The target was a DUF5071 domain-containing protein with the sequence: MNDRTLNTYIHELHWHLPKETQQEAIDYLIDHAPLNDLGKLFELANKPHWQNCMKVVEAIGYPYNIAAFPKMVELFQDMNWPGAREAVEYFKTLHKHIVVPFIEAGGKQAMKENDDQWLWFLYTVCEQLQLERTHFYAGTIFDELVRIYKRDE

The starting binder was a 121-residue nanobody (VHH) with the sequence: DVQLVESGGGLVQAGGSLRLSCAASGFTFSDSLMYWGRQAPGKGREWVSGIGPTGRGKAYASSVKGRFTISRDNAKNTLYLQMNNLKPEDTALYYCARFSFSDPDSRYGYWGQGTQVTVSS

Predicted complex (target, then binder):
């Protein structure tokens, strides 16, 4: 008891379910979600669950929630996706050096996929997080984000 | 409260041009990132172009680059898409969408109903 119970609570994060059902699922997952595989909350769910996934991730807290950060950066593919705004606001609470490696990994993946929307939004997230080139370990990733966003300036 | 209303679609021959408009109300337009998406019948949604709040930060999908130009008029709360050298593969429902870091999220009502563009060969 086990993956079937975990999956049941993840599906109970759905924003159309009764608020009490959602809150019970959040409370359970805070205490029982596997910390070393926390991105699984997002993978086993879909958009109507992701806002509540972010509530769980935030409540678990840094550093125990770090396994979710790659999935949080994936939400920046479209900032209107549920959970995307919450992920930015949560990253604002962390030191820049904690967040930057995950932004860099998202940028590399977006370039590999030719995902211009993801690159465009990643630059706007960098502005919100007050990230500059000097904060990046791979400054060329930041340079590419700038190139996409400011190319017609 | 939030409304986005697209217009300017229609039937046009390949090689032609159209200019789409998106009239916005119910939010602070000048604080918002704006973008155009499109969806052809039986296909997934495709991002077309985006523009930052001040009119800078323009970006385009590779499939439309050099042919489409995004712009905005913050005094008129209107977003534009100038579409030149149209191709049959540009046939789709075109919609505008809005995002702002400064306003509370609303998961719905932040994009319009769309305007149909049909490009004949």

Residues are numbered sequentially along each chain, without an antibody numbering scheme. The site on the target combined a loop bearing D78, M79 and N80 with helical residues including R85, V88, Q117, W120, F121, T124 and Q128, so that nonpolar surface lay beside charged and polar groups. Target W15 and the C-terminal residues also contributed. The nanobody met this surface with all three complementarity-determining regions (CDRs) and part of its framework, notably W47.

All structures and binding effects described here were computed, and none was measured. Each variant carried a mutation in the binder and was compared with its parent, the best design at that point.

The mutation F101E, in CDR3, greatly diminished predicted affinity relative to the parent. The phenylalanine had rested against target M79, V88, T124 and Q128, with a backbone hydrogen bond to target R85. The glutamate variant could not be placed reliably on the target. A likely reason was the cost of removing water from a carboxylate in a partly nonpolar site, together with the loss of the ring.

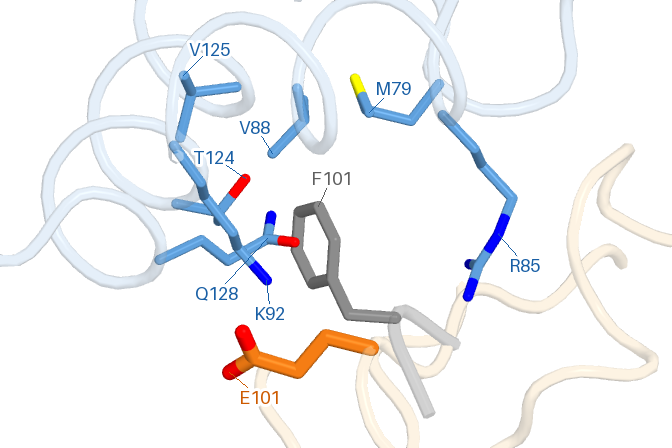
F101E near target M79, R85, V88, T124 and Q128, with the old side chain in gray, the new one in orange and target residues in blue. Throughout, dashed lines are the polar contacts of just the one model drawn; a bond that most other predictions lack is treated as absent in the text.

R107P, also in CDR3, yielded a binder predicted to grip the target less firmly than the parent. The arginine had lain against target W15, whereas proline only grazed target M79, N80 and W81. A new contact between binder Y108 and target P82 did not make up the difference. Proline both shortens the side chain and restricts the backbone, and either change could have been responsible.

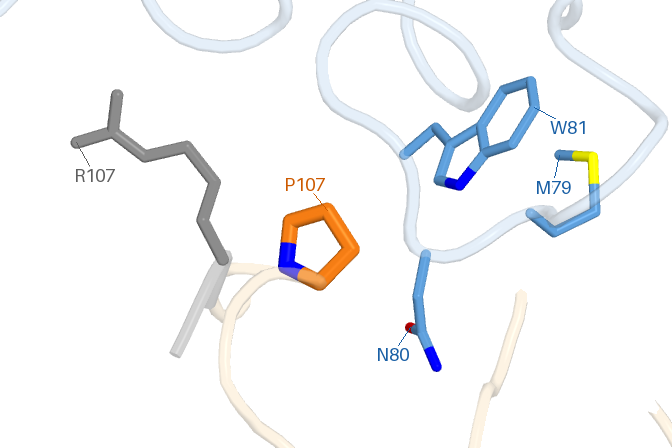
R107P near target M79, N80 and W81, with the old binder superimposed on the new pose.

Modelling of R56N, in CDR2, indicated essentially unaltered binding. Arginine and asparagine each made only glancing contact with target Y149, which suggested that neither length nor positive charge mattered much here in this parent. The mutation was not kept.

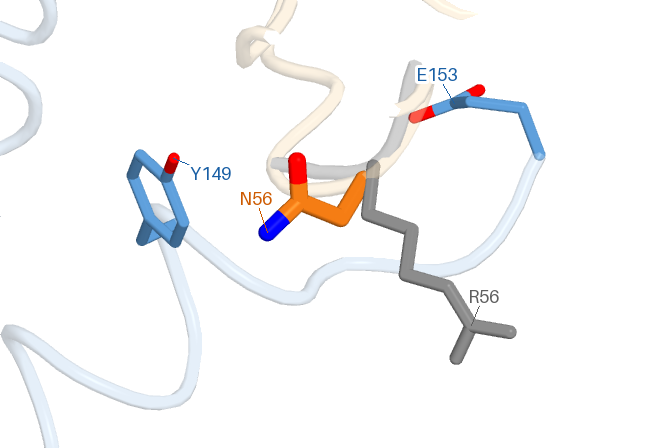
R56N beside target Y149 and E153.

Introduced into the parent, F101D produced a large loss in predicted binding. As with glutamate, no dependable pose emerged once the ring that had contacted target M79, V88, T124 and Q128 was gone. Two acidic side chains of different length had now fared similarly, pointing to a mismatch of chemistry more than of reach.

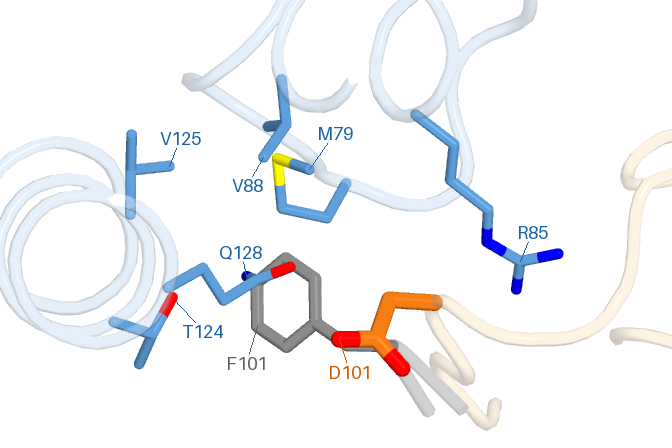
F101D among target M79, R85, V88, T124 and Q128.

For predicted binding, the CDR3 mutation F99W was very harmful. The phenylalanine had sat against M79 and N80 in the target loop, but the placement of the tryptophan variant was uncertain. Aromatic character alone was apparently insufficient, perhaps because the larger indole did not fit the available space.

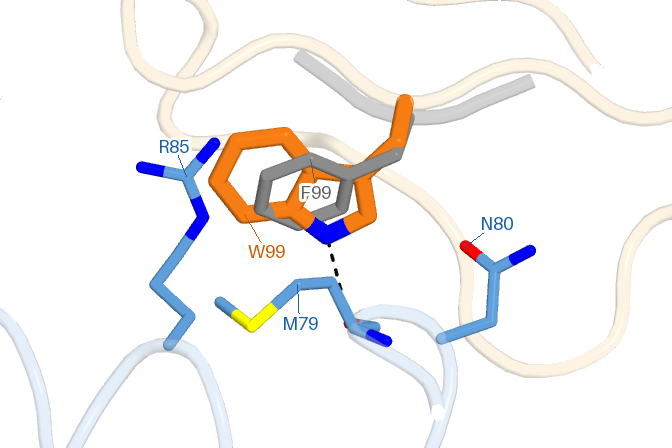
F99W beside target M79, N80 and R85.

In the calculations, G57N in CDR2 appeared roughly neutral. Glycine had formed a backbone hydrogen bond to target W120, whereas asparagine instead leaned against target Y149. One interaction may have offset the other, and the parent was retained.

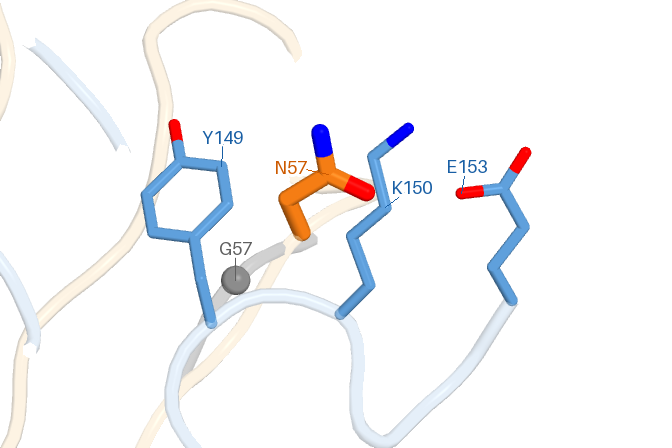
G57N near target Y149, K150 and E153.

With D105L, in CDR3, predicted affinity fell below that of the parent. The aspartate had only brushed target R85, and the leucine found no consistent partner. Elsewhere, binder R56 gained a salt bridge to target E153, while binder Y60 gained a backbone hydrogen bond to target R151 and contact with target D152. These contacts did not explain the loss, although the aspartate might have offered a longer-range attraction to target R85 or helped to shape CDR3.

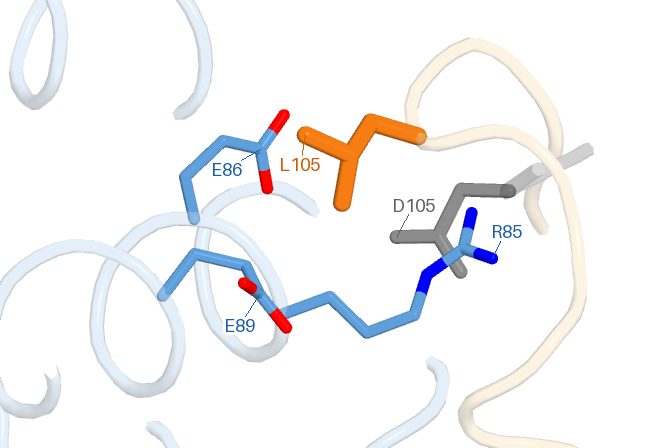
D105L near target R85, E86 and E89.

F99V gave a binder expected to hold the target less firmly than the parent. Valine kept the contact with target M79 but no longer reached target N80. The decline came despite new contacts of binder W111 with target N80 and binder Y60 with target D152, and despite the separation of binder K65 from the like-charged target R147. Taken with F99W, this suggested that phenylalanine lay near the preferred size for the position.

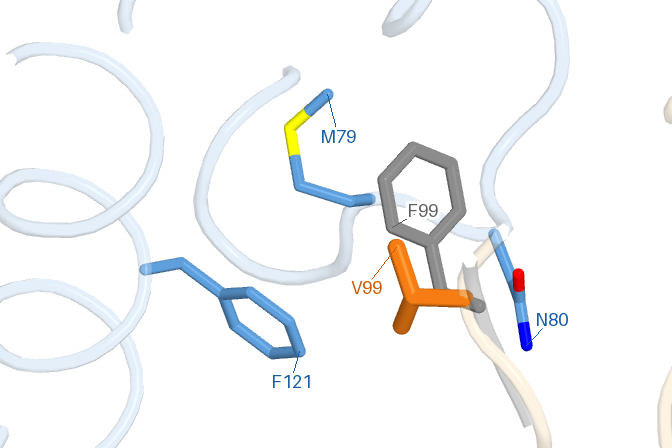
F99V beside target M79, N80 and F121.

The model returned impaired binding for L33N, in CDR1. Leucine had spanned target W120 and T124, whereas asparagine contacted only W120. Binder F99 also lost contact with target N80, although binder Y60 met target D152 and binder K65 again moved clear of target R147. The polar amide was probably a poorer match than leucine for this face of the target helix.

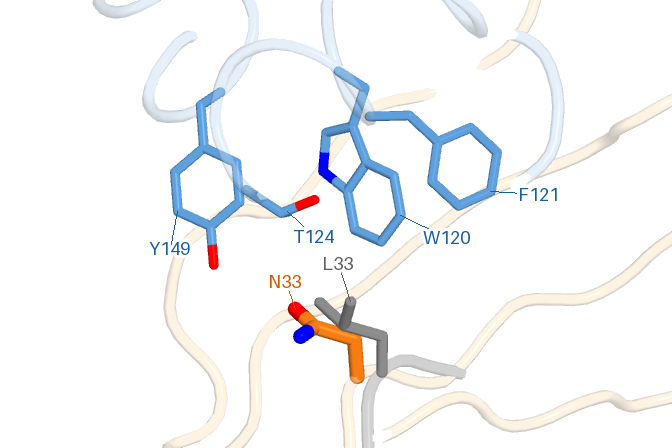
L33N near target W120, F121, T124 and Y149.

Placed in CDR2 of the parent, G52W caused a loss in computed binding. Glycine had scarcely reached target W120 and Y149, while tryptophan lay against both of them and against target Y123, T124 and E127. More extensive contact therefore did not make a better design. Accommodating a side chain here may have strained CDR2 or disturbed the fit of its neighbours.

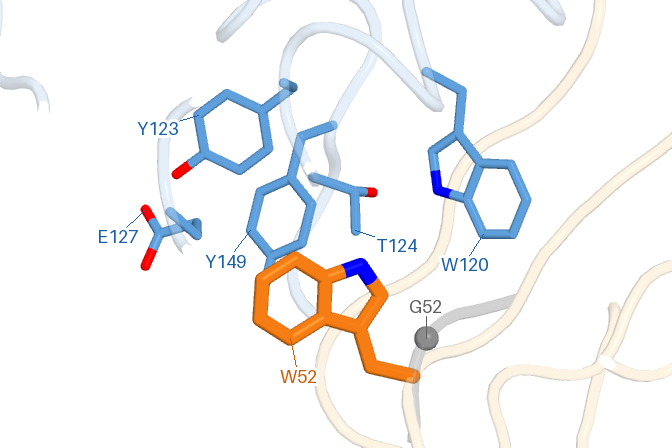
G52W among target W120, Y123, T124, E127 and Y149.

For modelled binding, L33I was strongly detrimental. Isoleucine contacted target W120 and T124 just as leucine had. Elsewhere, binder Y60 gained a backbone hydrogen bond to target R151, and binder R107 came near the like-charged target K19. These changes did not readily account for so large an effect. Isoleucine branches closer to the backbone than leucine, so precise shape may have mattered more than hydrophobicity.

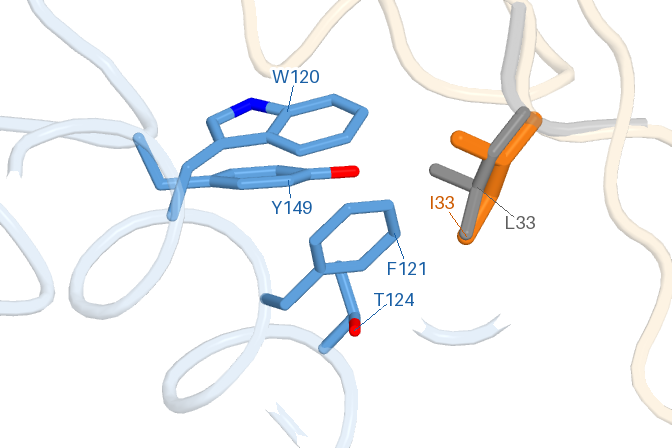
L33I near target W120, F121, T124 and Y149.

According to the predictions, F101Y appeared to boost binding. Tyrosine preserved the contacts with target M79, V88, T124 and Q128 and formed a hydrogen bond to T124, although the backbone bond to target R85 was no longer seen. Binder S106 also gained hydrogen bonds to target Q51 and E86. Unlike the acidic replacements, tyrosine supplied a polar group while remaining aromatic and uncharged, which plausibly suited a site of mixed polarity. This variant became the parent.

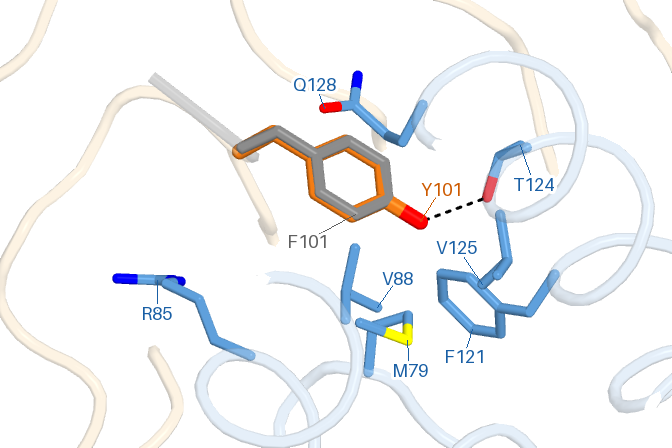
F101Y among target M79, R85, V88, T124 and Q128.

With Y35R, in CDR1, predicted affinity improved over the new parent. The tyrosine had hydrogen-bonded to target D78 and N80 and rested on target W120 and F121. Arginine kept both aromatic neighbours, formed a salt bridge with target D78 and hydrogen-bonded to target Q117. Its long side chain probably preserved the packing while bringing a complementary charge to the aspartate.

The interface also shifted elsewhere. Binder S106 exchanged its bonds to target Q51 and E86 for one to target R85, binder R107 paired with target E86 while approaching the like-charged R85, and binder W47 lost contact with target W120. The gain could thus not be assigned to one interaction. Y35R was carried forward alongside F101Y.

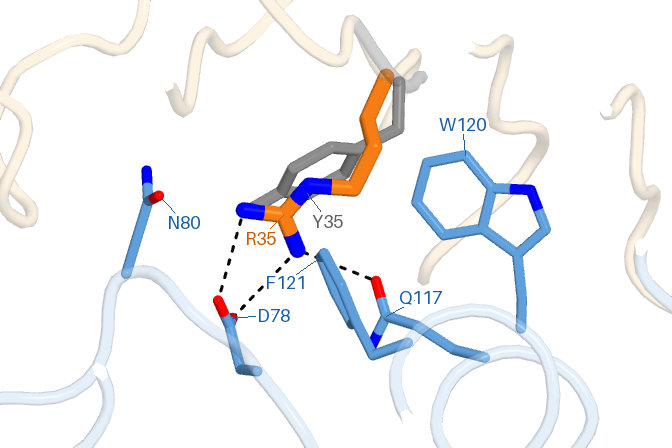
Y35R among target D78, N80, Q117, W120 and F121.

G52L yielded a binder predicted to grip far less firmly than this parent. Where glycine had made only marginal contact with target W120 and Y149, leucine left the complex without a well-defined arrangement. Both substitutions at this position were thus unfavorable, consistent with a need for the small size or backbone freedom of glycine. Bulk alone did not explain why leucine cost more than tryptophan, and the two were tested in different parents.

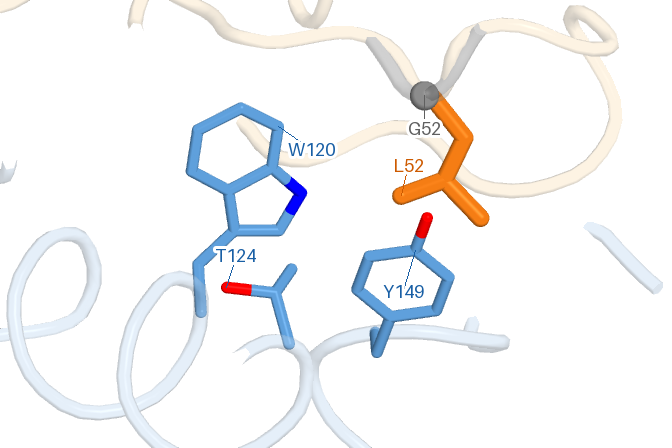
G52L near target W120, T124 and Y149, with the variant superimposed on the earlier design's pose.

Modelling of Y101K indicated severely impaired binding. The mutation removed the ring that lay against target M79, V88, T124 and Q128, along with its hydroxyl, and no trustworthy pose was obtained. Charges of both signs had now fared badly here, strengthening the inference that the site preferred a neutral aromatic residue.

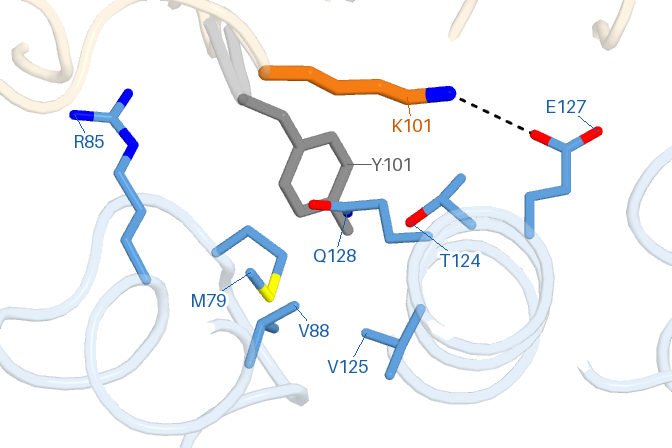
Y101K among target M79, V88, T124, E127 and Q128.

When introduced into the parent, R35S brought a large loss in predicted binding. Arginine had linked target D78 and Q117 with target W120 and F121, whereas the serine variant could not be positioned with confidence. Serine can form hydrogen bonds, but it was probably too short to reach the aspartate and cover the aromatic pair, as both tyrosine and arginine had done.

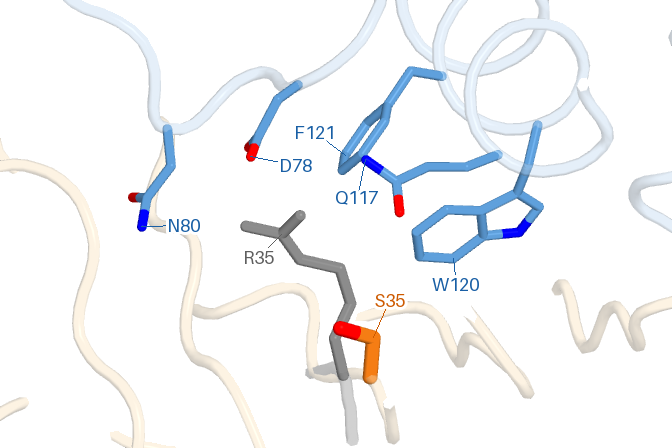
R35S among target D78, N80, Q117, W120 and F121.

For computed binding, I51L in CDR2 was of little consequence. Both isomers only skimmed target W120, and an added contact between binder Y60 and target D152 brought no evident benefit. In contrast to position 33, branching seemed unimportant at this marginal contact. The parent was left unchanged.

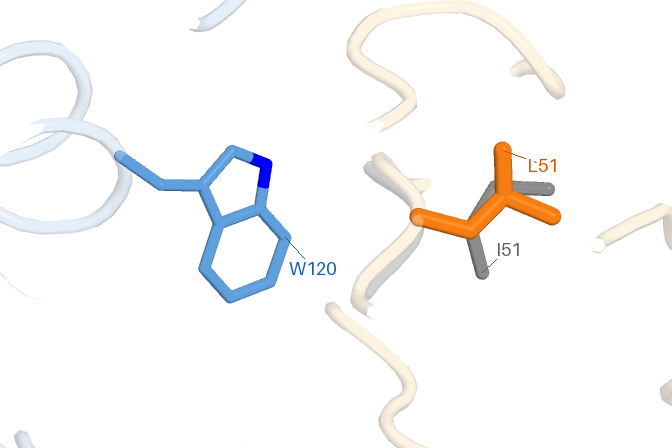
I51L beside target W120.

In the calculations, L33R appeared to compromise binding severely. The leucine had fitted against target W120 and T124, and no reliable complex was found with arginine in its place. Although arginine had helped at nearby binder position 35, where it paired with target D78, here it may have crowded the helix and buried a charge without a partner.

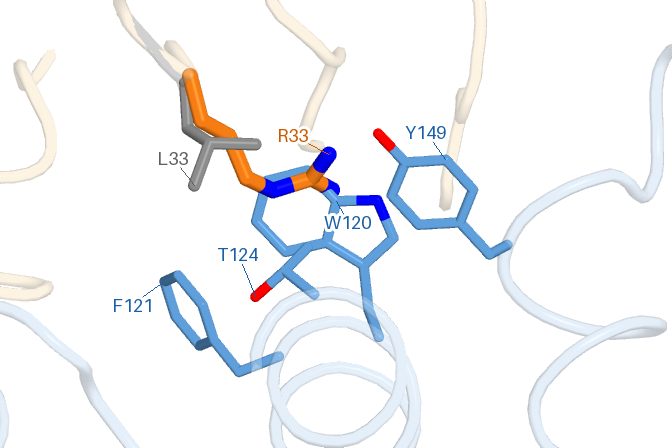
L33R near target W120, F121, T124 and Y149, with the variant superimposed on the earlier design's pose.

The best design overall was Y35R/F101Y, which had a confidently modelled interface and was predicted to bind far better than the starting nanobody. Its sequence was: DVQLVESGGGLVQAGGSLRLSCAASGFTFSDSLMRWGRQAPGKGREWVSGIGPTGRGKAYASSVKGRFTISRDNAKNTLYLQMNNLKPEDTALYYCARFSYSDPDSRYGYWGQGTQVTVSS

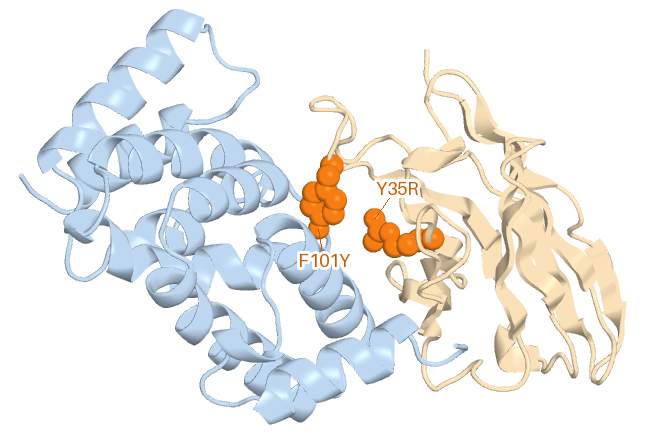
The whole final complex, with the target in pale blue, the binder in pale orange and the Y35R/F101Y side chains as orange spheres.

Taken together, the predictions favored an interface carried by binder positions 33, 35, 99 and 101. At position 101 they favored a neutral aromatic ring against target M79, V88, T124 and Q128, preferably tyrosine with its hydrogen bond to T124. At position 35 they favored a side chain long enough to cover target W120 and F121 while bonding to target D78, with arginine the best of those tried. Leucine was preferred at position 33, against target W120 and T124, and phenylalanine at position 99, against target M79 and N80; even close chemical relatives were poor substitutes for either.

Around this core, the predictions favored keeping binder G52, D105 and R107, and were indifferent to the mutations tried at positions 51, 56 and 57. They argued against charge at position 101, polar or β-branched residues at 33, a short side chain at 35, a larger or smaller one at 99, and added bulk at 52, even where that bulk touched more of the target.